Student: The target is a bacterial SnoaL-like domain-containing protein.

Target sequence: MALDPQAIERMSADYTEAWNSGDPAKVASFYAPDAGIVINKGDPHMGTAAMQAMVAGFYAAVPDLELTCDGVLVAGDHAVFQWTFTGHDTETKNPLRVSGWEEWDLGPDLKVKASRGWFDAEDYARQIAGE

Starting nanobody, with both chains numbered sequentially: EVQLVESGGGLVQPGRSLTLSCAASGFTFDVYPLGWYRQAPGKQRELVALIEGSSTNYADSVKGRFTISRDNAKNSIYLQMNSLRPEDTALYYCAKFPAFGLDADNSKLLYWGQGTQVTVSS

A model of the two together, with the target as the first chain:
């Protein structure tokens, strides 16, 4: 069940570029059709349509969102994708710099079967408010 | 400025239905998680229902009886409350989250309306 770590690193770079494309469908294409993401303690966003809606929500909230891959940690078919995004909140116009990760269960085709995302949401909210 | 205005509360008998409405302004409506909270006398404010993107979540005490919905054309969310019970008596608040991923129990960071009273009594 071990996957090629270099292939996961290449997939992670492509995933980062997909986020930076501004196209929710490109981001969702990295997930298996029945996969989902849990963000922090929230309910799962399950399936392609929900995934695209979640991604579109981030673009609407942060229209100039830019994502950077800070690193990828690989353990067999499990990986942690470390990221930072920057941009400005669409409502307050305050600058944002938020770091976090996605913990992935990967299939043999390198599609994400499940993702568990985490970042400091209270810090994100403080940055939105300009605190 | 974020504004949330609740309406539709009232006095009803047990087993009856009410629909609450929340009109929102001052933000891009369909981007943020929105929800209904309630506060009974002497109790802490608690989550009733949340809508985030296409996902909905409900307190266990209201599952199967309450439905949250969103109408983006009217910048409004609704709470359809069926089979009301005396324990549903509370001041009901509309809330907006400032970001995805906030803990629903962390009311300090939410934006609130002024509330609408629901009283279920025979």
């Amino acid at each position: 069940m071990a996957l090629d770590p270099q292939a996961i690193e290449r997939m992670s770079a492509d995933y980062t570029e997909a986020w930076n494309s501004g196209d929710p469908a490109k981001v969702a294409s990295f997930y298996a059709p029945d996969a989902g993401i849990v963000i922090n303690k929230g309910d799962p966003h399950m399936g392609t349509a929900a995934m695209q809606a979640m991604v579109a929500g981030f673009y609407a909230a942060v229209p100039d969102l830019e994502l950077t891959c800070d690193g990828v940690l690989v353990a067999g078919d499990h990986a942690v994708f470390q990221w930072t995004f920057t941009g400005h909140d669409t409502e307050t116009k305050n600058p944002l710099r938020v770091s976090g990760w996605e913990e992935w269960d990967l299939g043999p085709d390198l599609k994400v079967k499940a993702s568990r995302g985490w970042f400091d949401a209270e810090d994100y909210a403080r940055q939105i408010a300009g605190e | 400025e974020v504004q949330l205005v609740e309406s539709g509360g009232g006095l009803v008998q047990p087993g009856r239905s009410l629909t609450l409405s929340c009109a929102a302004s001052g933000f891009t409506f369909d981007v943020y998680p929105l929800g209904w909270y309630r506060q009974a006398p002497g109790k802490q404010r608690e989550l009733v229902a949340l809508i985030e993107g296409s996902s909905t979540n409900y307190a266990d005490s209201v599952k199967g009886r309450f439905t949250i919905s969103r109408d983006n054309a009217k910048n409004s969310i609704y709470l359809q409350m069926n089979s009301l019970r005396p324990e549903d008596t509370a001041l009901y608040y509309c809330a907006k989250f400032p970001a995805f991923g906030l803990d629903a129990d962390n009311s300090k960071l939410l934006y609130w309306g002024q509330g609408t009273q629901v009283t279920v009594s025979s």

Tutor: Every structure and binding effect here is computed rather than measured.

Student: In the first round, how does the binder's L102E variant stack up against the start?

Tutor: Behind it, in the predictions. L102, in the binder's CDR3 loop, rests against target A121, E122 and A125. The variant has no reliable pose, plausibly because it puts a negative charge beside two nonpolar alanines and another glutamate. The start remains the working design.

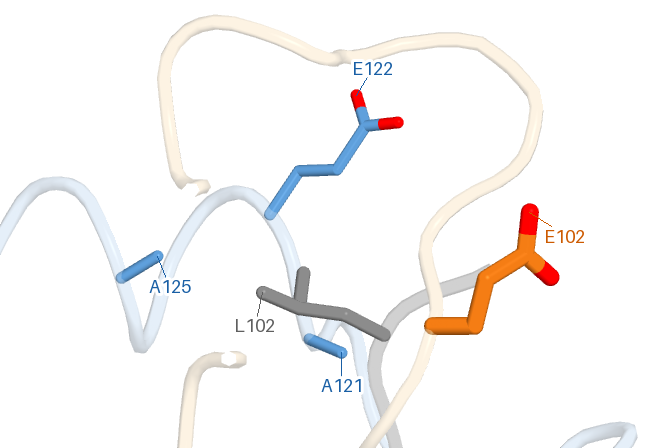
L102E laid onto the earlier pose, with the old side chain gray, the new one orange and target A121, E122 and A125 blue. Each close-up shows one of several predicted models, with close polar atoms joined by dashes; some don't hold up in repeat predictions, and the text doesn't count them.

Student: Is it true that N57Y would leave binding unaffected?

Tutor: No, binding is predicted to drop. N57, in CDR2, only grazes target D43, and the tyrosine variant cannot be placed with confidence. So faint a contact does not explain the loss.

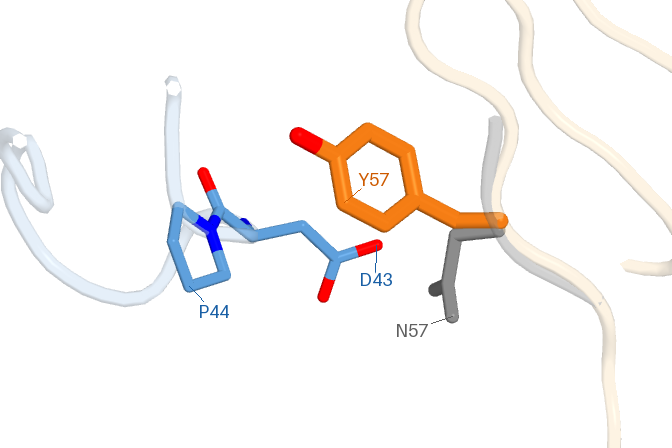
N57Y laid onto the earlier pose, near target D43 and P44.

Student: Would the nanobody bind better or worse after P98L?

Tutor: Worse, as modelled. P98, in CDR3, lies against target A125, and with leucine the pose is uncertain. Proline restricts the backbone, so it may hold the loop in shape as well as supplying a contact.

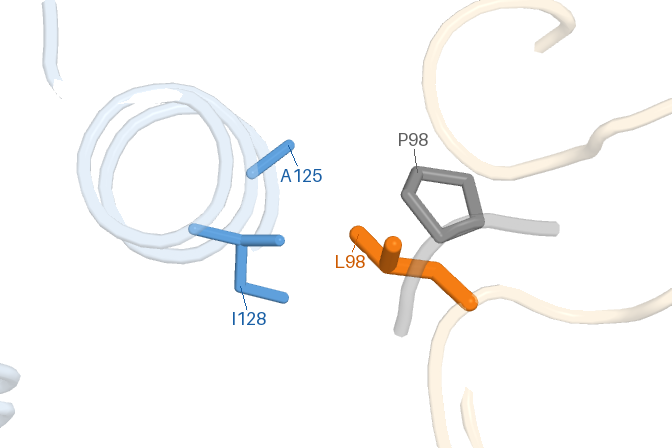
P98L beside target A125 and I128.

Student: Does E52D damage binding?

Tutor: It does; predicted binding suffers. E52, in CDR2, just reaches target H45, and the variant has no dependable pose. Aspartate keeps the charge but is one carbon shorter, so reach may matter here.

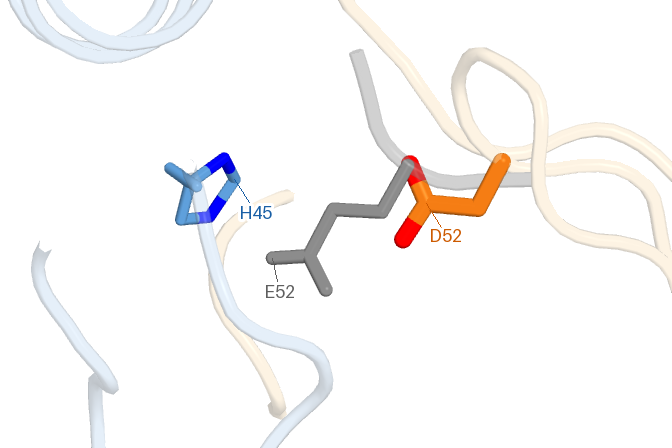
E52D beside target H45.

Student: How does T56P compare with the working design?

Tutor: It is predicted to fall behind. T56, in CDR2, hardly meets target D43, and the variant's placement is unclear. The contacts say little, though proline might distort this loop.

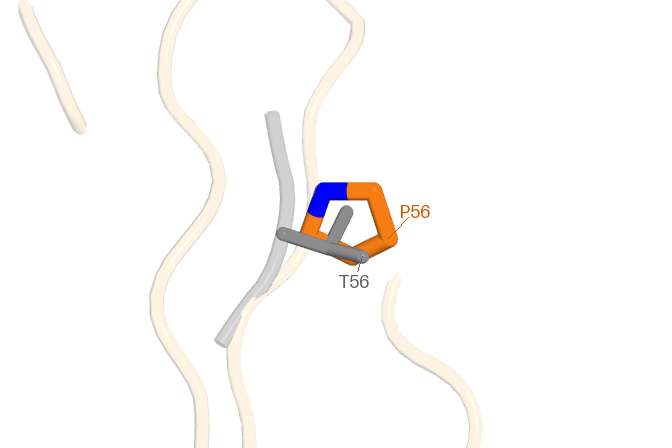
T56P laid onto the earlier pose, with no target residue close enough to draw.

Student: Would T28D leave binding as it is?

Tutor: No, it is expected to weaken. T28, in CDR1, hydrogen-bonds through its backbone to target E91. No trustworthy pose emerges with aspartate, whose charge may be repelled by that glutamate.

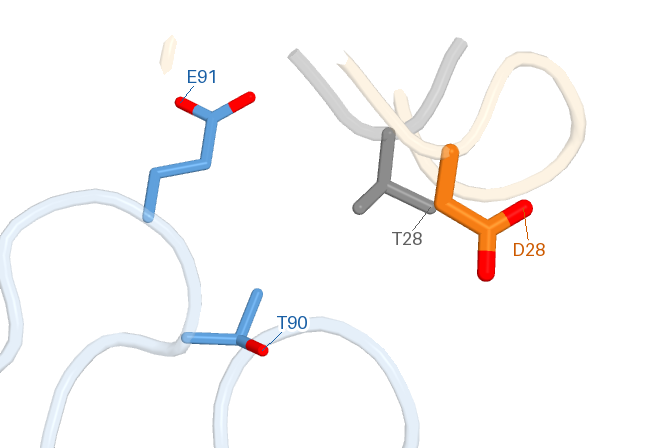
T28D beside target T90 and E91.

Student: Better or worse after F100N?

Tutor: Worse, by prediction. The ring of F100, in CDR3, sits against target F58, while the asparagine variant has no settled pose. A small polar amide is probably a poor partner for that nonpolar surface. The working design is still the start.

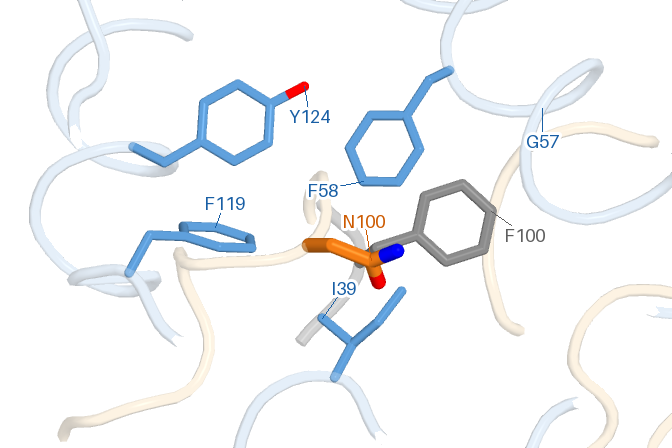
F100N laid onto the earlier pose, among target I39, G57, F58, F119 and Y124.

Student: Assess whether F100I damages binding.

Tutor: It doesn't; predicted binding improves. Isoleucine keeps phenylalanine's contact with target F58 and adds target I39. Taken with the asparagine result, this suggests that the site needs a nonpolar side chain and fits a branched one better than a flat ring. F100I enters the working design.

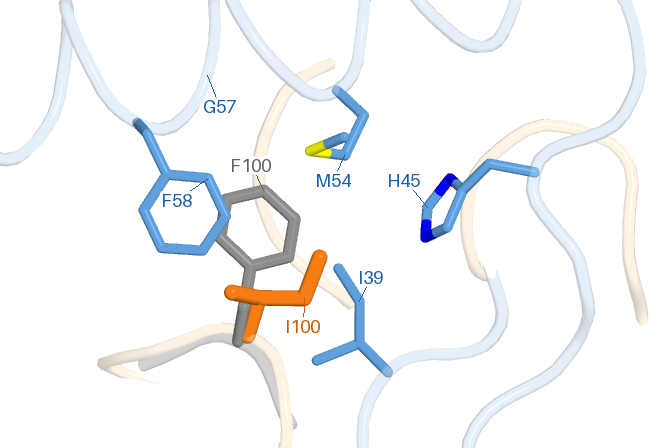
F100I among target I39, H45, M54, G57 and F58.

Student: How does N106Y stack up against this new working design?

Tutor: Roughly level in predicted binding. N106, in CDR3, touches target E122 and hydrogen-bonds to it. Tyrosine spreads over target A121, E122 and A125 and bonds to the backbone of E122. Elsewhere, binder I100 gains contact with target G57, but binder D103 loses a salt bridge to target K41. The gains and losses may cancel, and the substitution is not kept.

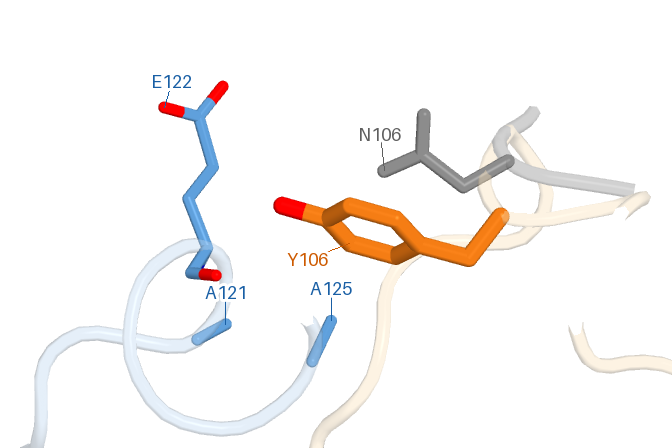
N106Y with the old binder laid onto the new pose, beside target A121, E122 and A125.

Student: Is binding unaffected by Y32F?

Tutor: No, it is predicted to rise greatly. Y32, in CDR1, only brushes target A61, T90 and E91, whereas phenylalanine settles against target A60 and A61. Removing the hydroxyl probably lets the ring meet these alanines without burying a polar group.

Other contacts shift too. Binder V31 gains target A56, and binder I100 gains target M54 and G57, while binder L102 leaves target A125 and binder N106 loses its hydrogen bond to target E122. Y32F is carried forward.

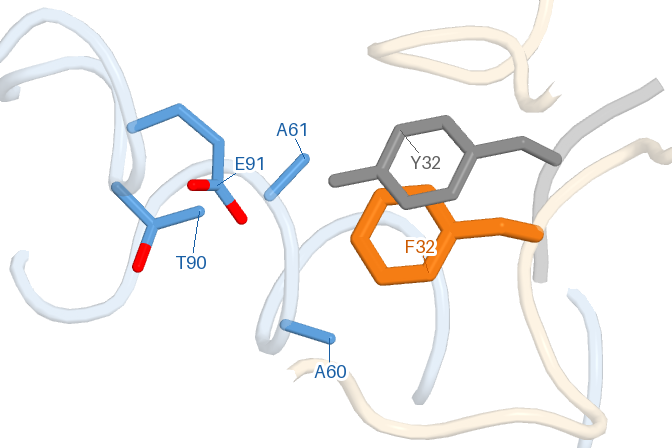
Y32F beside target A60, A61, T90 and E91.

Student: Would binding be better or worse with G101V?

Tutor: Far worse, in the model. G101, in CDR3, makes a backbone hydrogen bond to target N40, and the valine variant cannot be reliably positioned. Glycine's small size and backbone freedom may be what allow so close an approach.

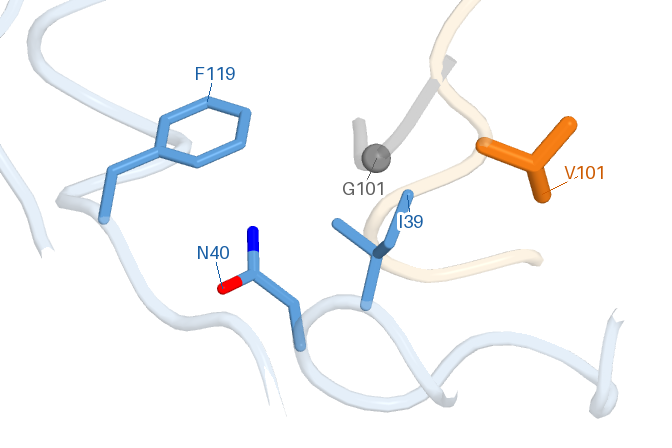
G101V near target I39, N40 and F119.

Student: Does L102D harm binding?

Tutor: It does; predicted binding suffers badly. In the working design, L102 leans on target Y124, and aspartate leaves the pose in doubt. As with glutamate earlier, an acid seems ill suited to replacing this nonpolar contact.

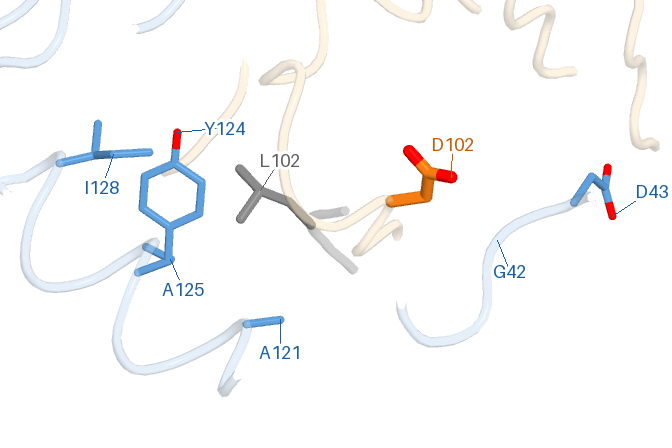
L102D laid onto the earlier pose, near target D43, A121, Y124, A125 and I128.

Student: Where does L109Y stand against the working design?

Tutor: Ahead of it, by prediction. L109, in CDR3, contacts target A125. Tyrosine keeps that contact, extends to target R126, A129 and E131, and hydrogen-bonds to E131. The longer ring appears to cover more of the helix, and here the hydroxyl has a partner. Binder V2 also meets target E91, and binder L102 regains target A125. L109Y joins the working design.

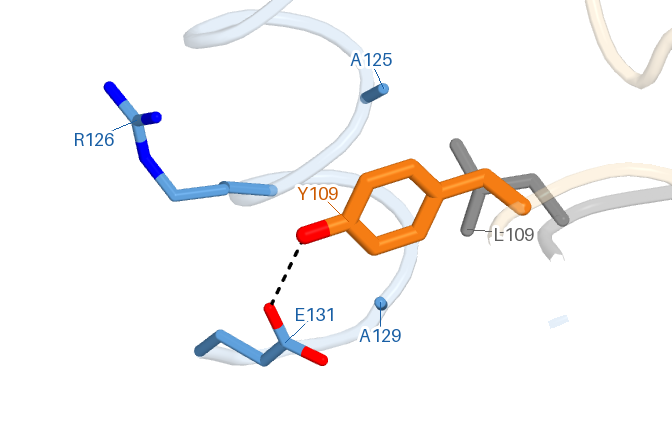
L109Y beside target A125, R126, A129 and E131.

Student: With that tyrosine in place, would L102D leave binding unaffected?

Tutor: No, predicted binding drops steeply in this round too. Binder L102 now nestles among target A121, Y124 and A125, and the variant again lacks a credible pose. Stripping water from a charged group to set it against this patch is probably too costly.

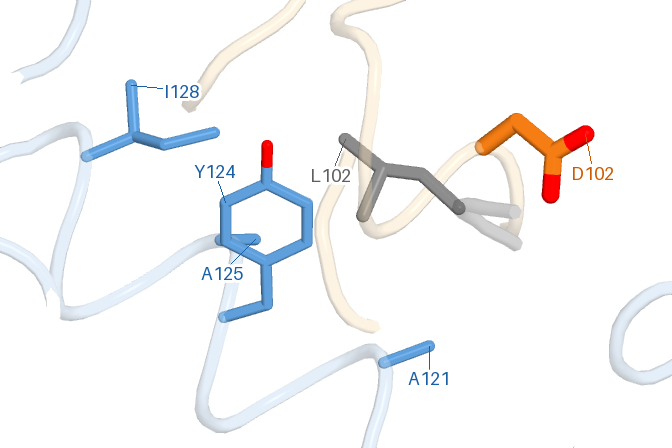
L102D laid onto the earlier pose, among target A121, Y124, A125 and I128.

Student: Would the nanobody bind better or worse after E52P?

Tutor: Worse, as computed. Binder E52 lies against target H45 in the working design, while proline makes no lasting contact with the target. Like aspartate, it may lack the reach, and it could also strain the backbone.

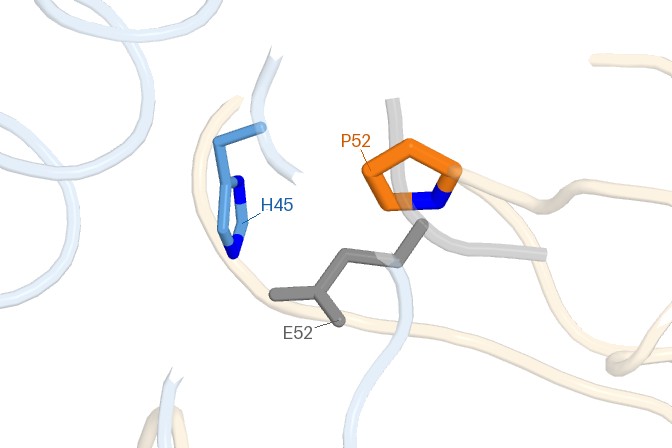
E52P beside target H45.

Student: Assess whether P98E damages binding.

Tutor: It does, and the predicted loss is large. Binder P98 now sits against target I128, and the glutamate variant has no clear pose. A charge probably suits that neighbor poorly, but since leucine also falls behind, proline's shape seems to matter too.

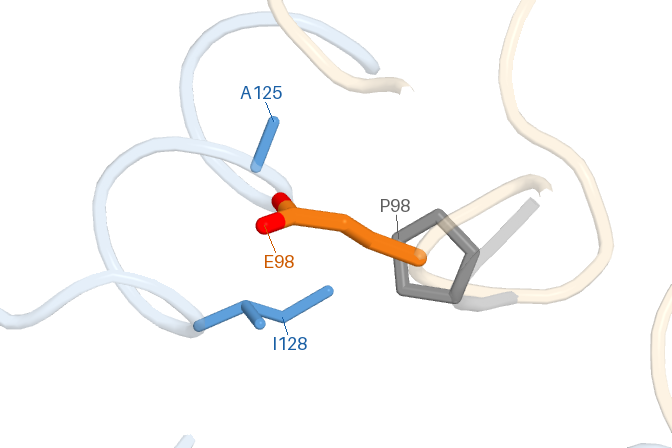
P98E beside target A125 and I128.

Student: Which design ranks highest overall?

Tutor: The one carrying F100I, Y32F and L109Y. It is predicted to bind far better than the start, and its interface is modelled with confidence.

Its sequence: EVQLVESGGGLVQPGRSLTLSCAASGFTFDVFPLGWYRQAPGKQRELVALIEGSSTNYADSVKGRFTISRDNAKNSIYLQMNSLRPEDTALYYCAKFPAIGLDADNSKYLYWGQGTQVTVSS

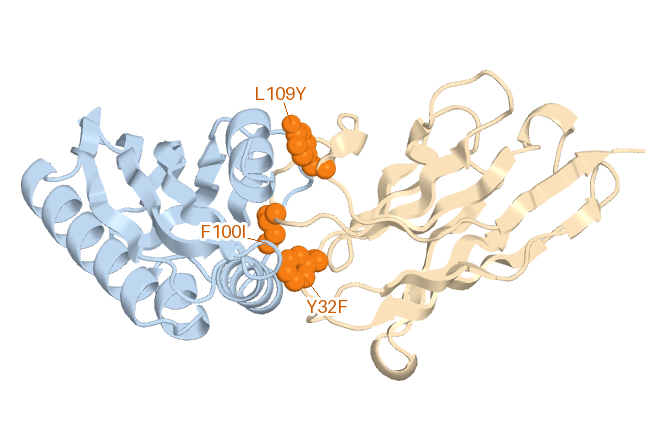
The whole final complex, with the target pale blue, the binder pale orange and the side chains changed by Y32F, F100I and L109Y as orange spheres.

Student: What does this target want from a binder?

Tutor: The predictions favor well-fitted nonpolar side chains on two helical surfaces. On one, the binder's branched I100 meets target M54, G57 and F58, its V31 meets target A56 and G57, and its F32 ring, free of a hydroxyl, covers target A60 and A61. On the other, binder P98, A99 and L102 cover target A121, Y124, A125 and I128, while binder Y109 extends along the helix to hydrogen-bond with target E131.

Polar contacts complete the modelled interface. Binder G101 bonds through its backbone to target N40, binder N57 bonds to target D43, and binder K108 forms a salt bridge with target E131. Binder E52 lies against target H45, where glutamate is favored over the shorter replacements tried.

In the binder, the predictions favor keeping proline at 98 and glycine at 101, and avoiding acids at 28, 98 and 102, asparagine at 100, proline at 52 or 56, and tyrosine at 57. Extra contact alone need not improve predicted binding, as N106Y shows, so each substitution is best judged across the whole interface.